Design review of a nanobody against a Bacillota acyl carrier protein

Target sequence: MNFEEKIISIIKNNTEGKNKDVTISTDIRKDLGIDSFDSLMVITALEDEFSIYIPDTDFEGINTVSDIIRLLLEKYPDLGEKSYD

Starting nanobody, numbered sequentially along the chain: QVQLQESGGGLVQAGGSLRLSCAASGILIRDNILAWYRQTPGKQRERIAIIWLDGSTEYVDSVKGRFTISRDDAKNTMYLQMNSLIPEDTAVYYCNLLFLRGRLKKIFWGRGTQVTVSS

Modelled complex:
């Protein structure tokens, strides 16, 4: 799967998103109802998958899946060039 | 290696009680965020109870007043006391530990224990 699809998969697995249509425009707070615990779970899963570091403060300003993608590609542009399982 | 092992599940009549345990090895539960989740077949795993680092607890509405999350740091074990059980509580129950130390973050899950509540 590509980078965008992998991000969506991680979000679905660590939120209430498995039974919802999650896209790059999905707002993880308003549409998925994530709280601070869910945010920690999502951050941790992203760090594990991509072997990166995401400060909690960077994630506090994040609303949509596309915001997450933009944040990660700004710091780690090579992530967008890989395939993921 | 880190392991979380749930126990105490089983078959119980509606209105009954169970106490689930989650014994940790390879990691201390002290100074970590702890939670219980449950999952029914074909549904998403849901978080039902949390103990935060400051010791405060949170519950989803469906279990509030009936379930109590707790921990015993000396025994390296966390618990879920489940009272006034109803058939809707039937699920596999998982313990969860969120380890945070500076920049290091890790999630640990137990293997799950089945709880079945009969009418």
């Amino acid at each position: 799967m590509n980078f965008e699809e992998k991000i969506i998969s991680i979000i679905k697995n660590n939120t209430e998103g498995k039974n919802k249509d999650v896209t790059i425009s999905t707002d993880i707070r308003k549409d998925l109802g994530i709280d601070s615990f869910d945010s920690l779970m999502v951050i941790t899963a992203l760090e594990d998958e991509f072997s990166i570091y995401i400060p909690d403060t960077d994630f506090e300003g994040i609303n949509t899946v596309s915001d997450i993608i933009r944040l990660l590609l700004e710091k780690y542009p090579d992530l967008g060039e890989k395939s993921y399982d | 290696q880190v392991q979380l092992q749930e126990s105490g599940g089983g078959l119980v009549q509606a209105g009954g009680s169970l106490r689930l345990s989650c014994a940790a090895s390879g990691i201390l539960i002290r100074d970590n965020i702890l939670a219980w989740y449950r999952q029914t077949p074909g549904k998403q795993r849901e978080r039902i109870a949390i103990i935060w680092l400051d010791g405060s607890t949170e519950y989803v509405d469906s279990v509030k007043g009936r379930f109590t999350i707790s921990r015993d740091d000396a025994k390296n074990t966390m618990y879920l006391q489940m009272n006034s059980l109803i058939p809707e509580d039937t699920a596999v129950y998982y313990c969860n530990l969120l380890f945070l130390r500076g920049r290091l973050k890790k999630i640990f899950w137990g293997r799950g224990t089945q709880v079945t509540v009969s009418s």

All structures and binding outcomes here are computed predictions, and none has been tested experimentally.

1. Predicted binding under A35→F, I50→R and K105→M was severely impaired. Binder A35 (CDR1) and I50 (CDR2) had rested against target F37, while K105 (CDR3) had lain along target I43 and T44, paired with E47 and hydrogen-bonded to the I54 backbone. No reliable pose emerged. Crowding around the target's ring and loss of the lysine's charge were both plausible causes.

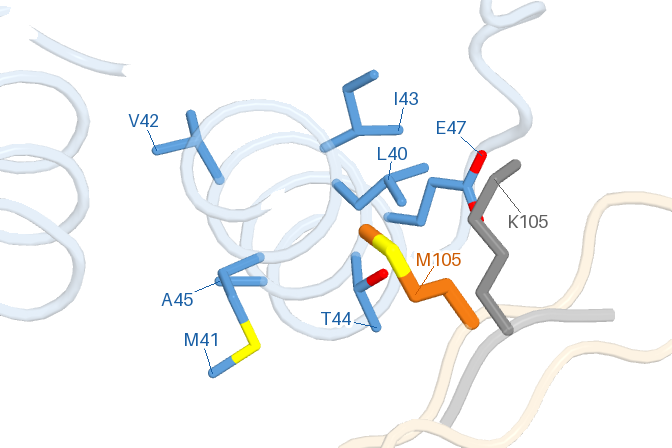
K105→M overlaid on the earlier pose near target I43, T44 and E47, with the old side chain gray, the new one orange and target residues blue. Only one of the repeated predictions is pictured each time, with dashes for its possible hydrogen bonds; the description keeps to bonds found in a majority of the models.

2. Introduced into the starting design, I33→V and W52→F gave a predicted affinity that was badly compromised. Both I33 in CDR1 and W52 in CDR2 had touched target F37, and the candidate could not be placed with confidence. Shrinking two hydrophobic side chains at once may have left that ring poorly enclosed.

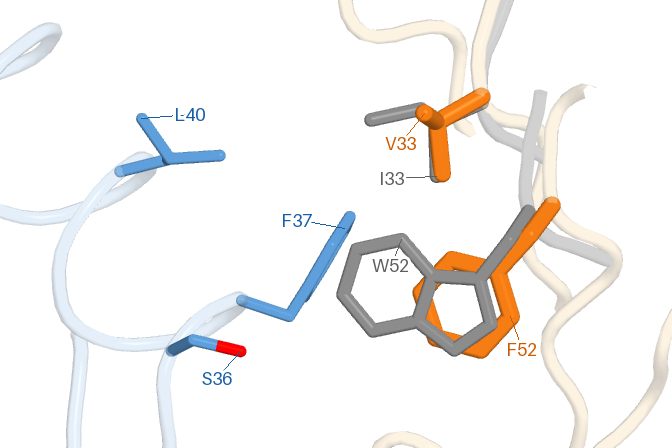
I33→V and W52→F beside target S36, F37 and L40.

3. With I33→T and N96→D, affinity probably sank far below the current lead, still the starting design. Binder I33 had contacted target F37, and N96 in CDR3 had only grazed F37 and M41. The model found no convincing complex, perhaps because a hydroxyl and a negative charge were costly to bury beside these nonpolar residues.

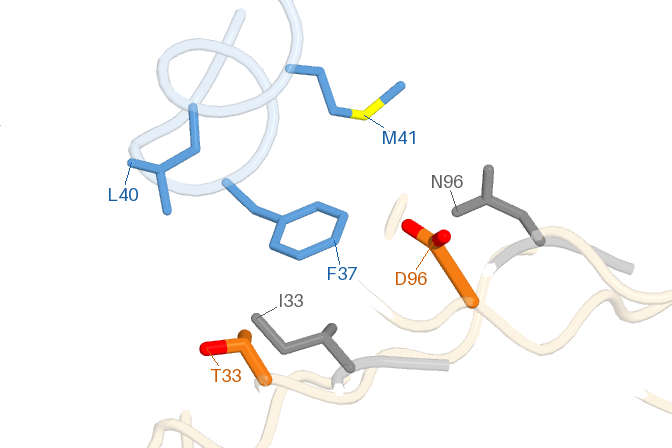
I33→T and N96→D near target F37, L40 and M41.

4. Modelled binding under K106→I alone was greatly weakened. This CDR3 lysine had formed a salt bridge with target D48, whereas the isoleucine candidate had no dependable pose. The result suggested that a positive side chain suited this acidic edge much better than a branched hydrocarbon.

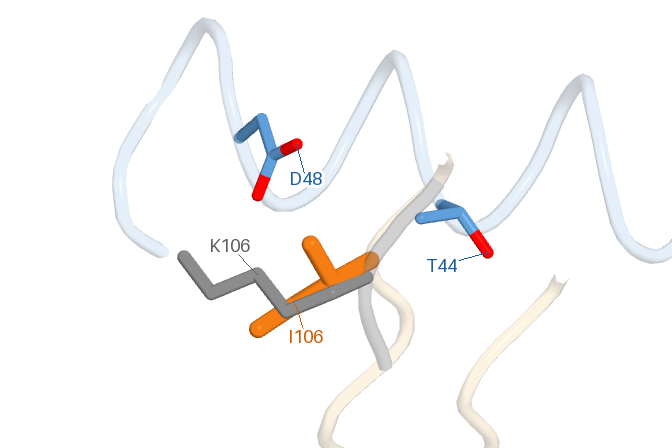
K106→I overlaid on the earlier pose near target T44 and D48.

5. Together, I33→F and I107→M gave a sharply reduced computed affinity. Binder I33 had met target F37, and I107 in CDR3 had sat against target M41 and T44. No trustworthy arrangement was found. Both replacements were hydrophobic, so a mismatch of shape seemed likely, though it could not be assigned to either position.

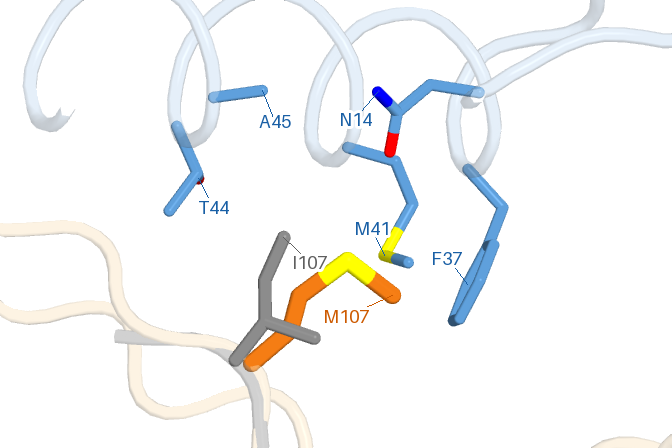
I107→M overlaid on the earlier pose near target M41, T44 and A45.

6. The I50→V candidate's affinity probably rose above the starting design's, making it the current lead. Valine kept the isoleucine's contact with target F37, and binder W52 gained one with target S36. Removing a single carbon may have let CDR2 settle more comfortably while keeping the surface nonpolar.

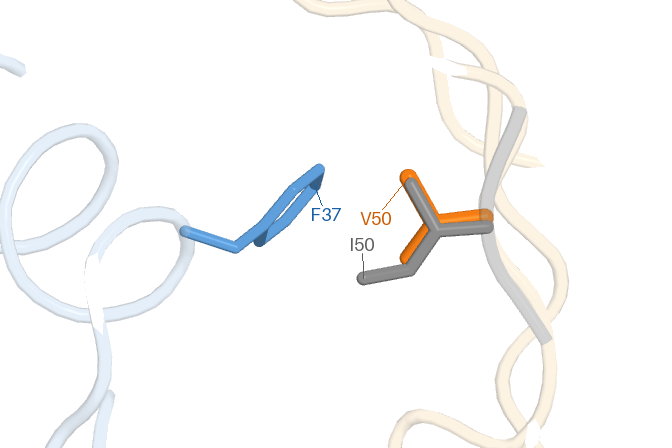
I50→V beside target F37.

7. Binding under K105→R and K106→R was predicted to be impaired. Binder R105 kept the lysine's contacts with target I43, T44 and E47, adding a salt bridge to D56 and a hydrogen bond to the I54 backbone. Position 106, only loosely touching target T44 and D48 in the current lead, now brushed T44 alone, and binder L100 lost target L40. The new polar contacts apparently did not offset the lost packing.

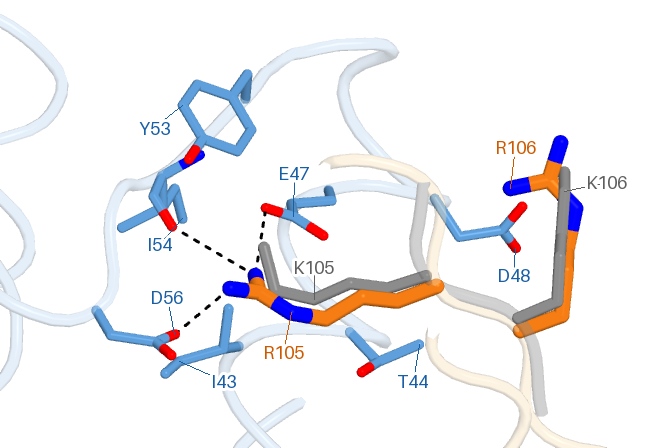
K105→R and K106→R near target T44, E47, D48, I54 and D56.

8. Introduced into CDR3, N96→D and R103→K left predicted affinity heavily compromised. Binder N96 had been at the fringe of target F37 and M41, and R103 had leaned on target Y53. The candidate yielded no credible pose. N96→D had now featured in two large losses, making a carboxylate there suspect, although it was never tried alone.

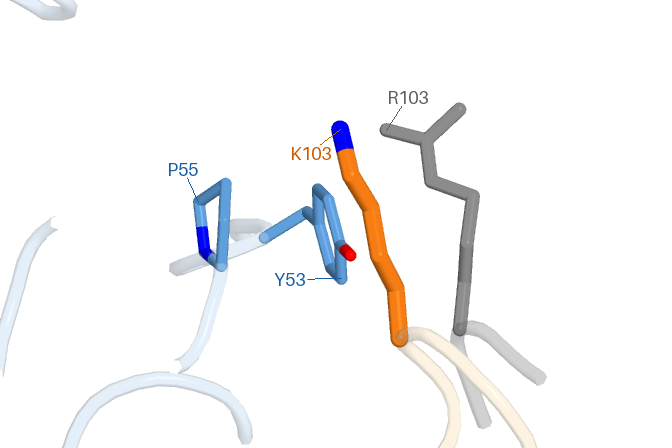
R103→K overlaid on the earlier pose near target Y53 and P55.

9. With L100→R and K105→R, affinity probably climbed above the current lead, and both substitutions were carried forward. In CDR3, L100 had touched only target L40. Arginine kept that contact, packed against and hydrogen-bonded to T44, and formed salt bridges with E47 and D56. Binder R105 retained target E47 but traded I43 and T44 for Y53. Binder L98 also gained target M41, while binder I107 reached target A45 and bonded through its backbone to D48. Arginine's nonpolar stem and charged tip seemed well matched to this boundary between hydrophobic and acidic surfaces, though L100→R was not tested separately.

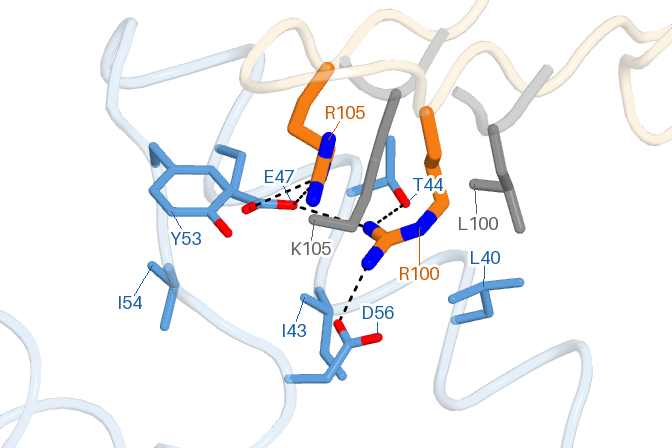
L100→R and K105→R among target L40, T44, E47, Y53 and D56.

10. Predicted binding under G55→N and K106→R was preserved, and the current lead stayed in place. Position 55 in CDR2 made no lasting target contact with either residue. Binder R106 reproduced the lysine's salt bridge to target D48, suggesting that either positive residue could serve in this background.

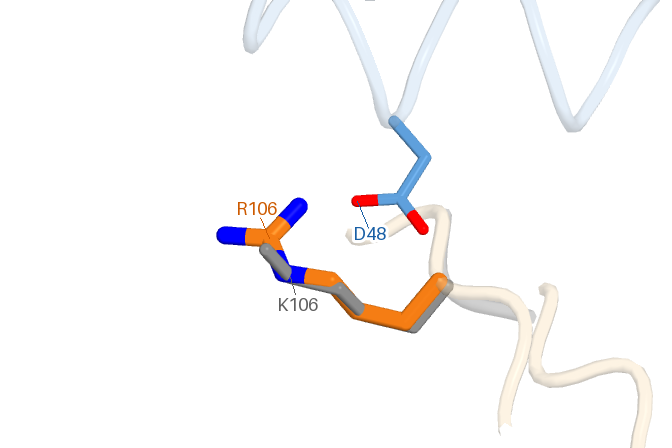
K106→R beside target D48.

11. Added to the current lead, V50→I, L53→S and K106→R gave a modelled affinity that was roughly conserved, and none was kept. Binder position 50 still met target F37, and position 53 in CDR2 stayed clear of the target. R106 merely skimmed target T44 and D48, and the binder's framework Y37 lost target F37. Neither that packing nor a firm bridge to D48 appeared essential here.

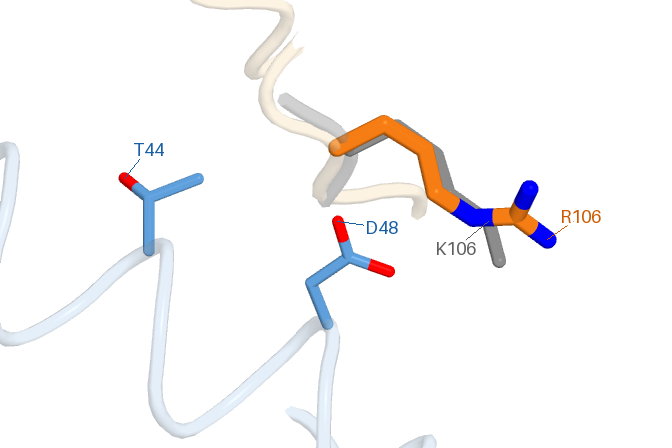
K106→R near target T44 and D48.

12. The affinity of the candidate with R100→Q and R103→N probably fell below the current lead. Binder Q100 gave up the arginine's salt bridges and its hold on target T44, barely reaching L40 and D56. N103 stayed against target Y53 and added a hydrogen bond. Binder R105 moved from Y53 toward target T44, I54 and D56, while binder L98 and I107 lost target M41 and A45, respectively. The shorter, neutral glutamine seemed the likelier cause, with the new contacts compensating incompletely.

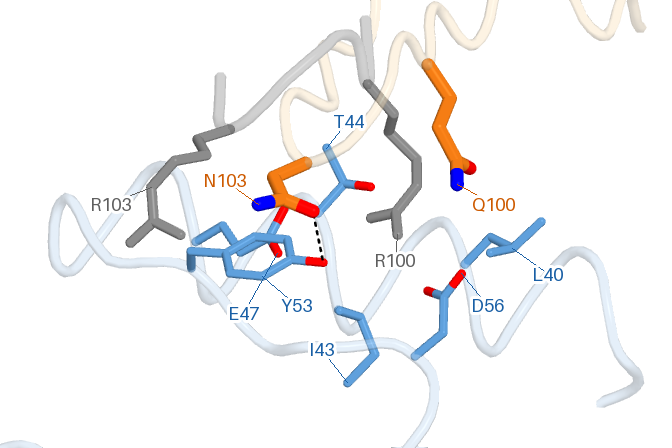
R100→Q and R103→N near target L40, T44, E47, Y53 and D56.

13. Computed binding under R30→S, V50→I and K106→R was essentially unchanged, so the current lead stood. Position 30 in CDR1 had no steady contact before or after, I50 still touched target F37, and R106 maintained the bridge to target D48. Binder Y37 again lost target F37, as in the previous V50→I candidate. Valine's earlier advantage was not evident in these combinations.

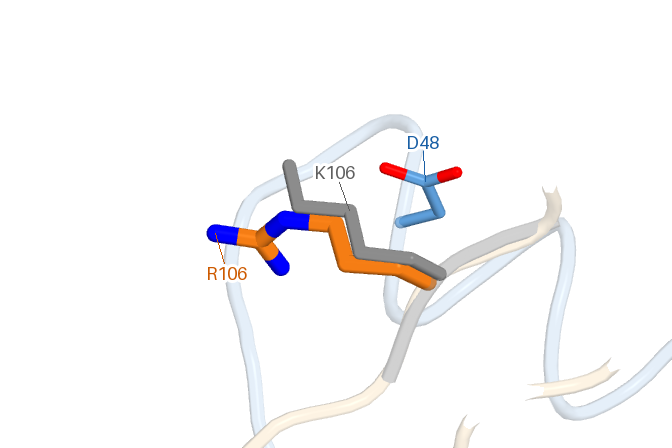
K106→R next to target D48.

14. Introduced together into CDR3, R100→L, G102→I and R105→V gave a drastically lower predicted affinity. Both arginines had paired with target E47, R100 had also bridged to D56, and G102 had lightly touched target Y53. No reliable complex formed in the model. Leucine had served at 100 when 105 was lysine, so removing both charges, or restricting the loop by replacing glycine, offered a better explanation than leucine alone.

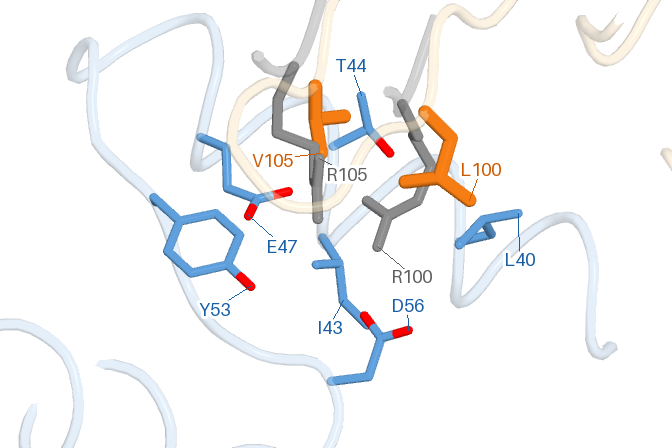
R100→L and R105→V overlaid on the earlier pose near target L40, E47, Y53 and D56.

15. With R30→S, L104→T and R105→S, affinity probably rose above the current lead, and all three were carried forward. Binder positions 30 and 104 (CDR3) made no persistent target contact in either form. S105 remained against target E47, replacing the salt bridge with a hydrogen bond, but left Y53. Binder R100 exchanged its hydrogen bond to target T44 for one to the I54 backbone, and binder R103 shifted from target Y53 to S51, bonding to its backbone. The binder's framework Q44 lost a bond to the target K12 backbone. A small residue at 105 may have given the neighboring arginines room, but no substitution was isolated.

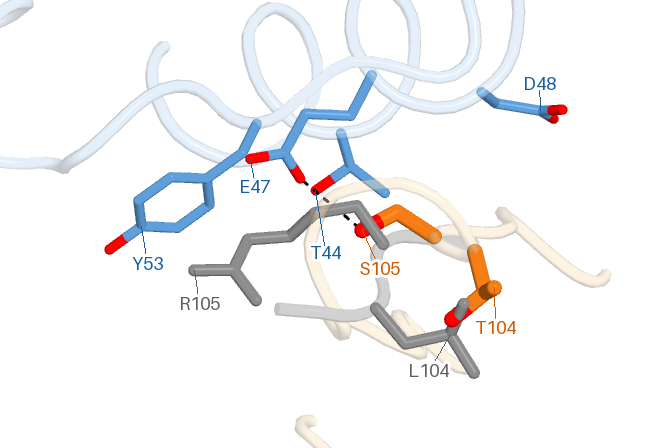
R105→S and L104→T near target T44, E47, D48 and Y53.

16. Predicted binding under R100→Q, S105→R and K106→R was strongly impaired. Binder Q100 only brushed target L40 and D56, while R105 took over the links to target E47, D56 and the I54 backbone. R106 lost the salt bridge to target D48. Binder L98 left target F37, R103 returned from target S51 to Y53, and binder E58 came close to the like-charged target D35. As in candidates 7 and 12, reaching D56 from position 105 accompanied a loss, suggesting that it could not replace a well-seated residue at 100.

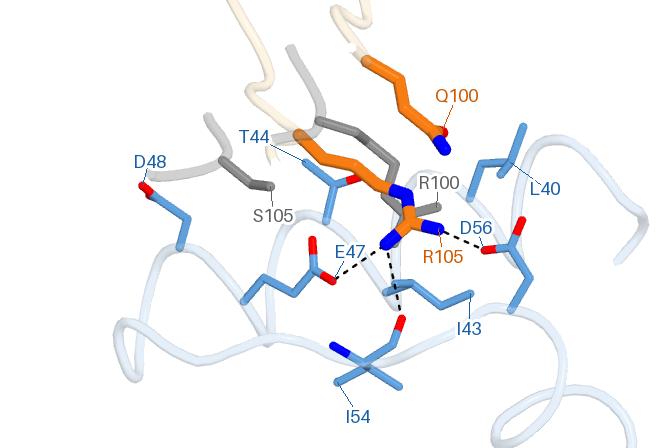
R100→Q and S105→R near target L40, T44, E47, I54 and D56.

17. On its own, L98→Y gave a computed affinity that was severely compromised. This CDR3 leucine had nestled among target F37, L40 and M41, and the tyrosine candidate had no believable pose. A rigid ring with a polar tip was probably too large for that hydrophobic space.

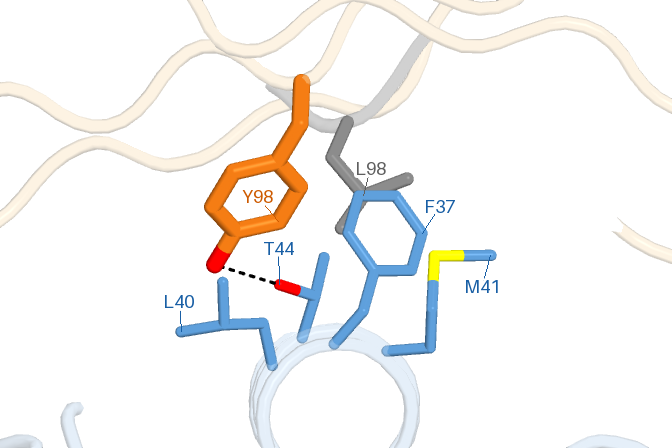
L98→Y near target F37, L40, M41 and T44.

Candidate 15 was the best design overall, with a confidently modelled interface and predicted binding far better than at the start. It carried R30→S, I50→V, L100→R, L104→T and K105→S.

Final sequence: QVQLQESGGGLVQAGGSLRLSCAASGILISDNILAWYRQTPGKQRERIAVIWLDGSTEYVDSVKGRFTISRDDAKNTMYLQMNSLIPEDTAVYYCNLLFRRGRTSKIFWGRGTQVTVSS

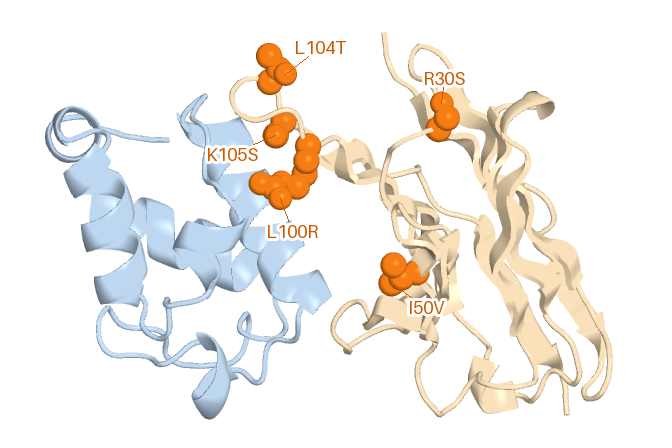
The final complex, with the target pale blue, the binder pale orange and side chains that differ from the start as orange spheres.

The predictions favored a closely fitted hydrophobic surface around target F37, L40 and M41. Binder I33, A35, Y37, V50, W52 and L98 surrounded F37, while I107 and framework W109 covered M41. Position 50 accepted valine or isoleucine, and position 98 strongly preferred leucine to tyrosine. Other changes of size or polarity around this patch fared badly, although they were tried only in combinations.

Around that core, the models favored positive side chains facing the target's acids: binder framework R47, never varied, at D35 and D38; R100 at E47 and D56; and K106 at D48, where arginine was sometimes tolerated. With R100 present, a small polar serine sufficed at 105, and binder R103 engaged the backbone of target S51 and I52. The changes to avoid, on these predictions, were tyrosine at 98, isoleucine at 106 and, less certainly, aspartate at 96, glutamine at 100 or hydrophobic residues at both 100 and 105.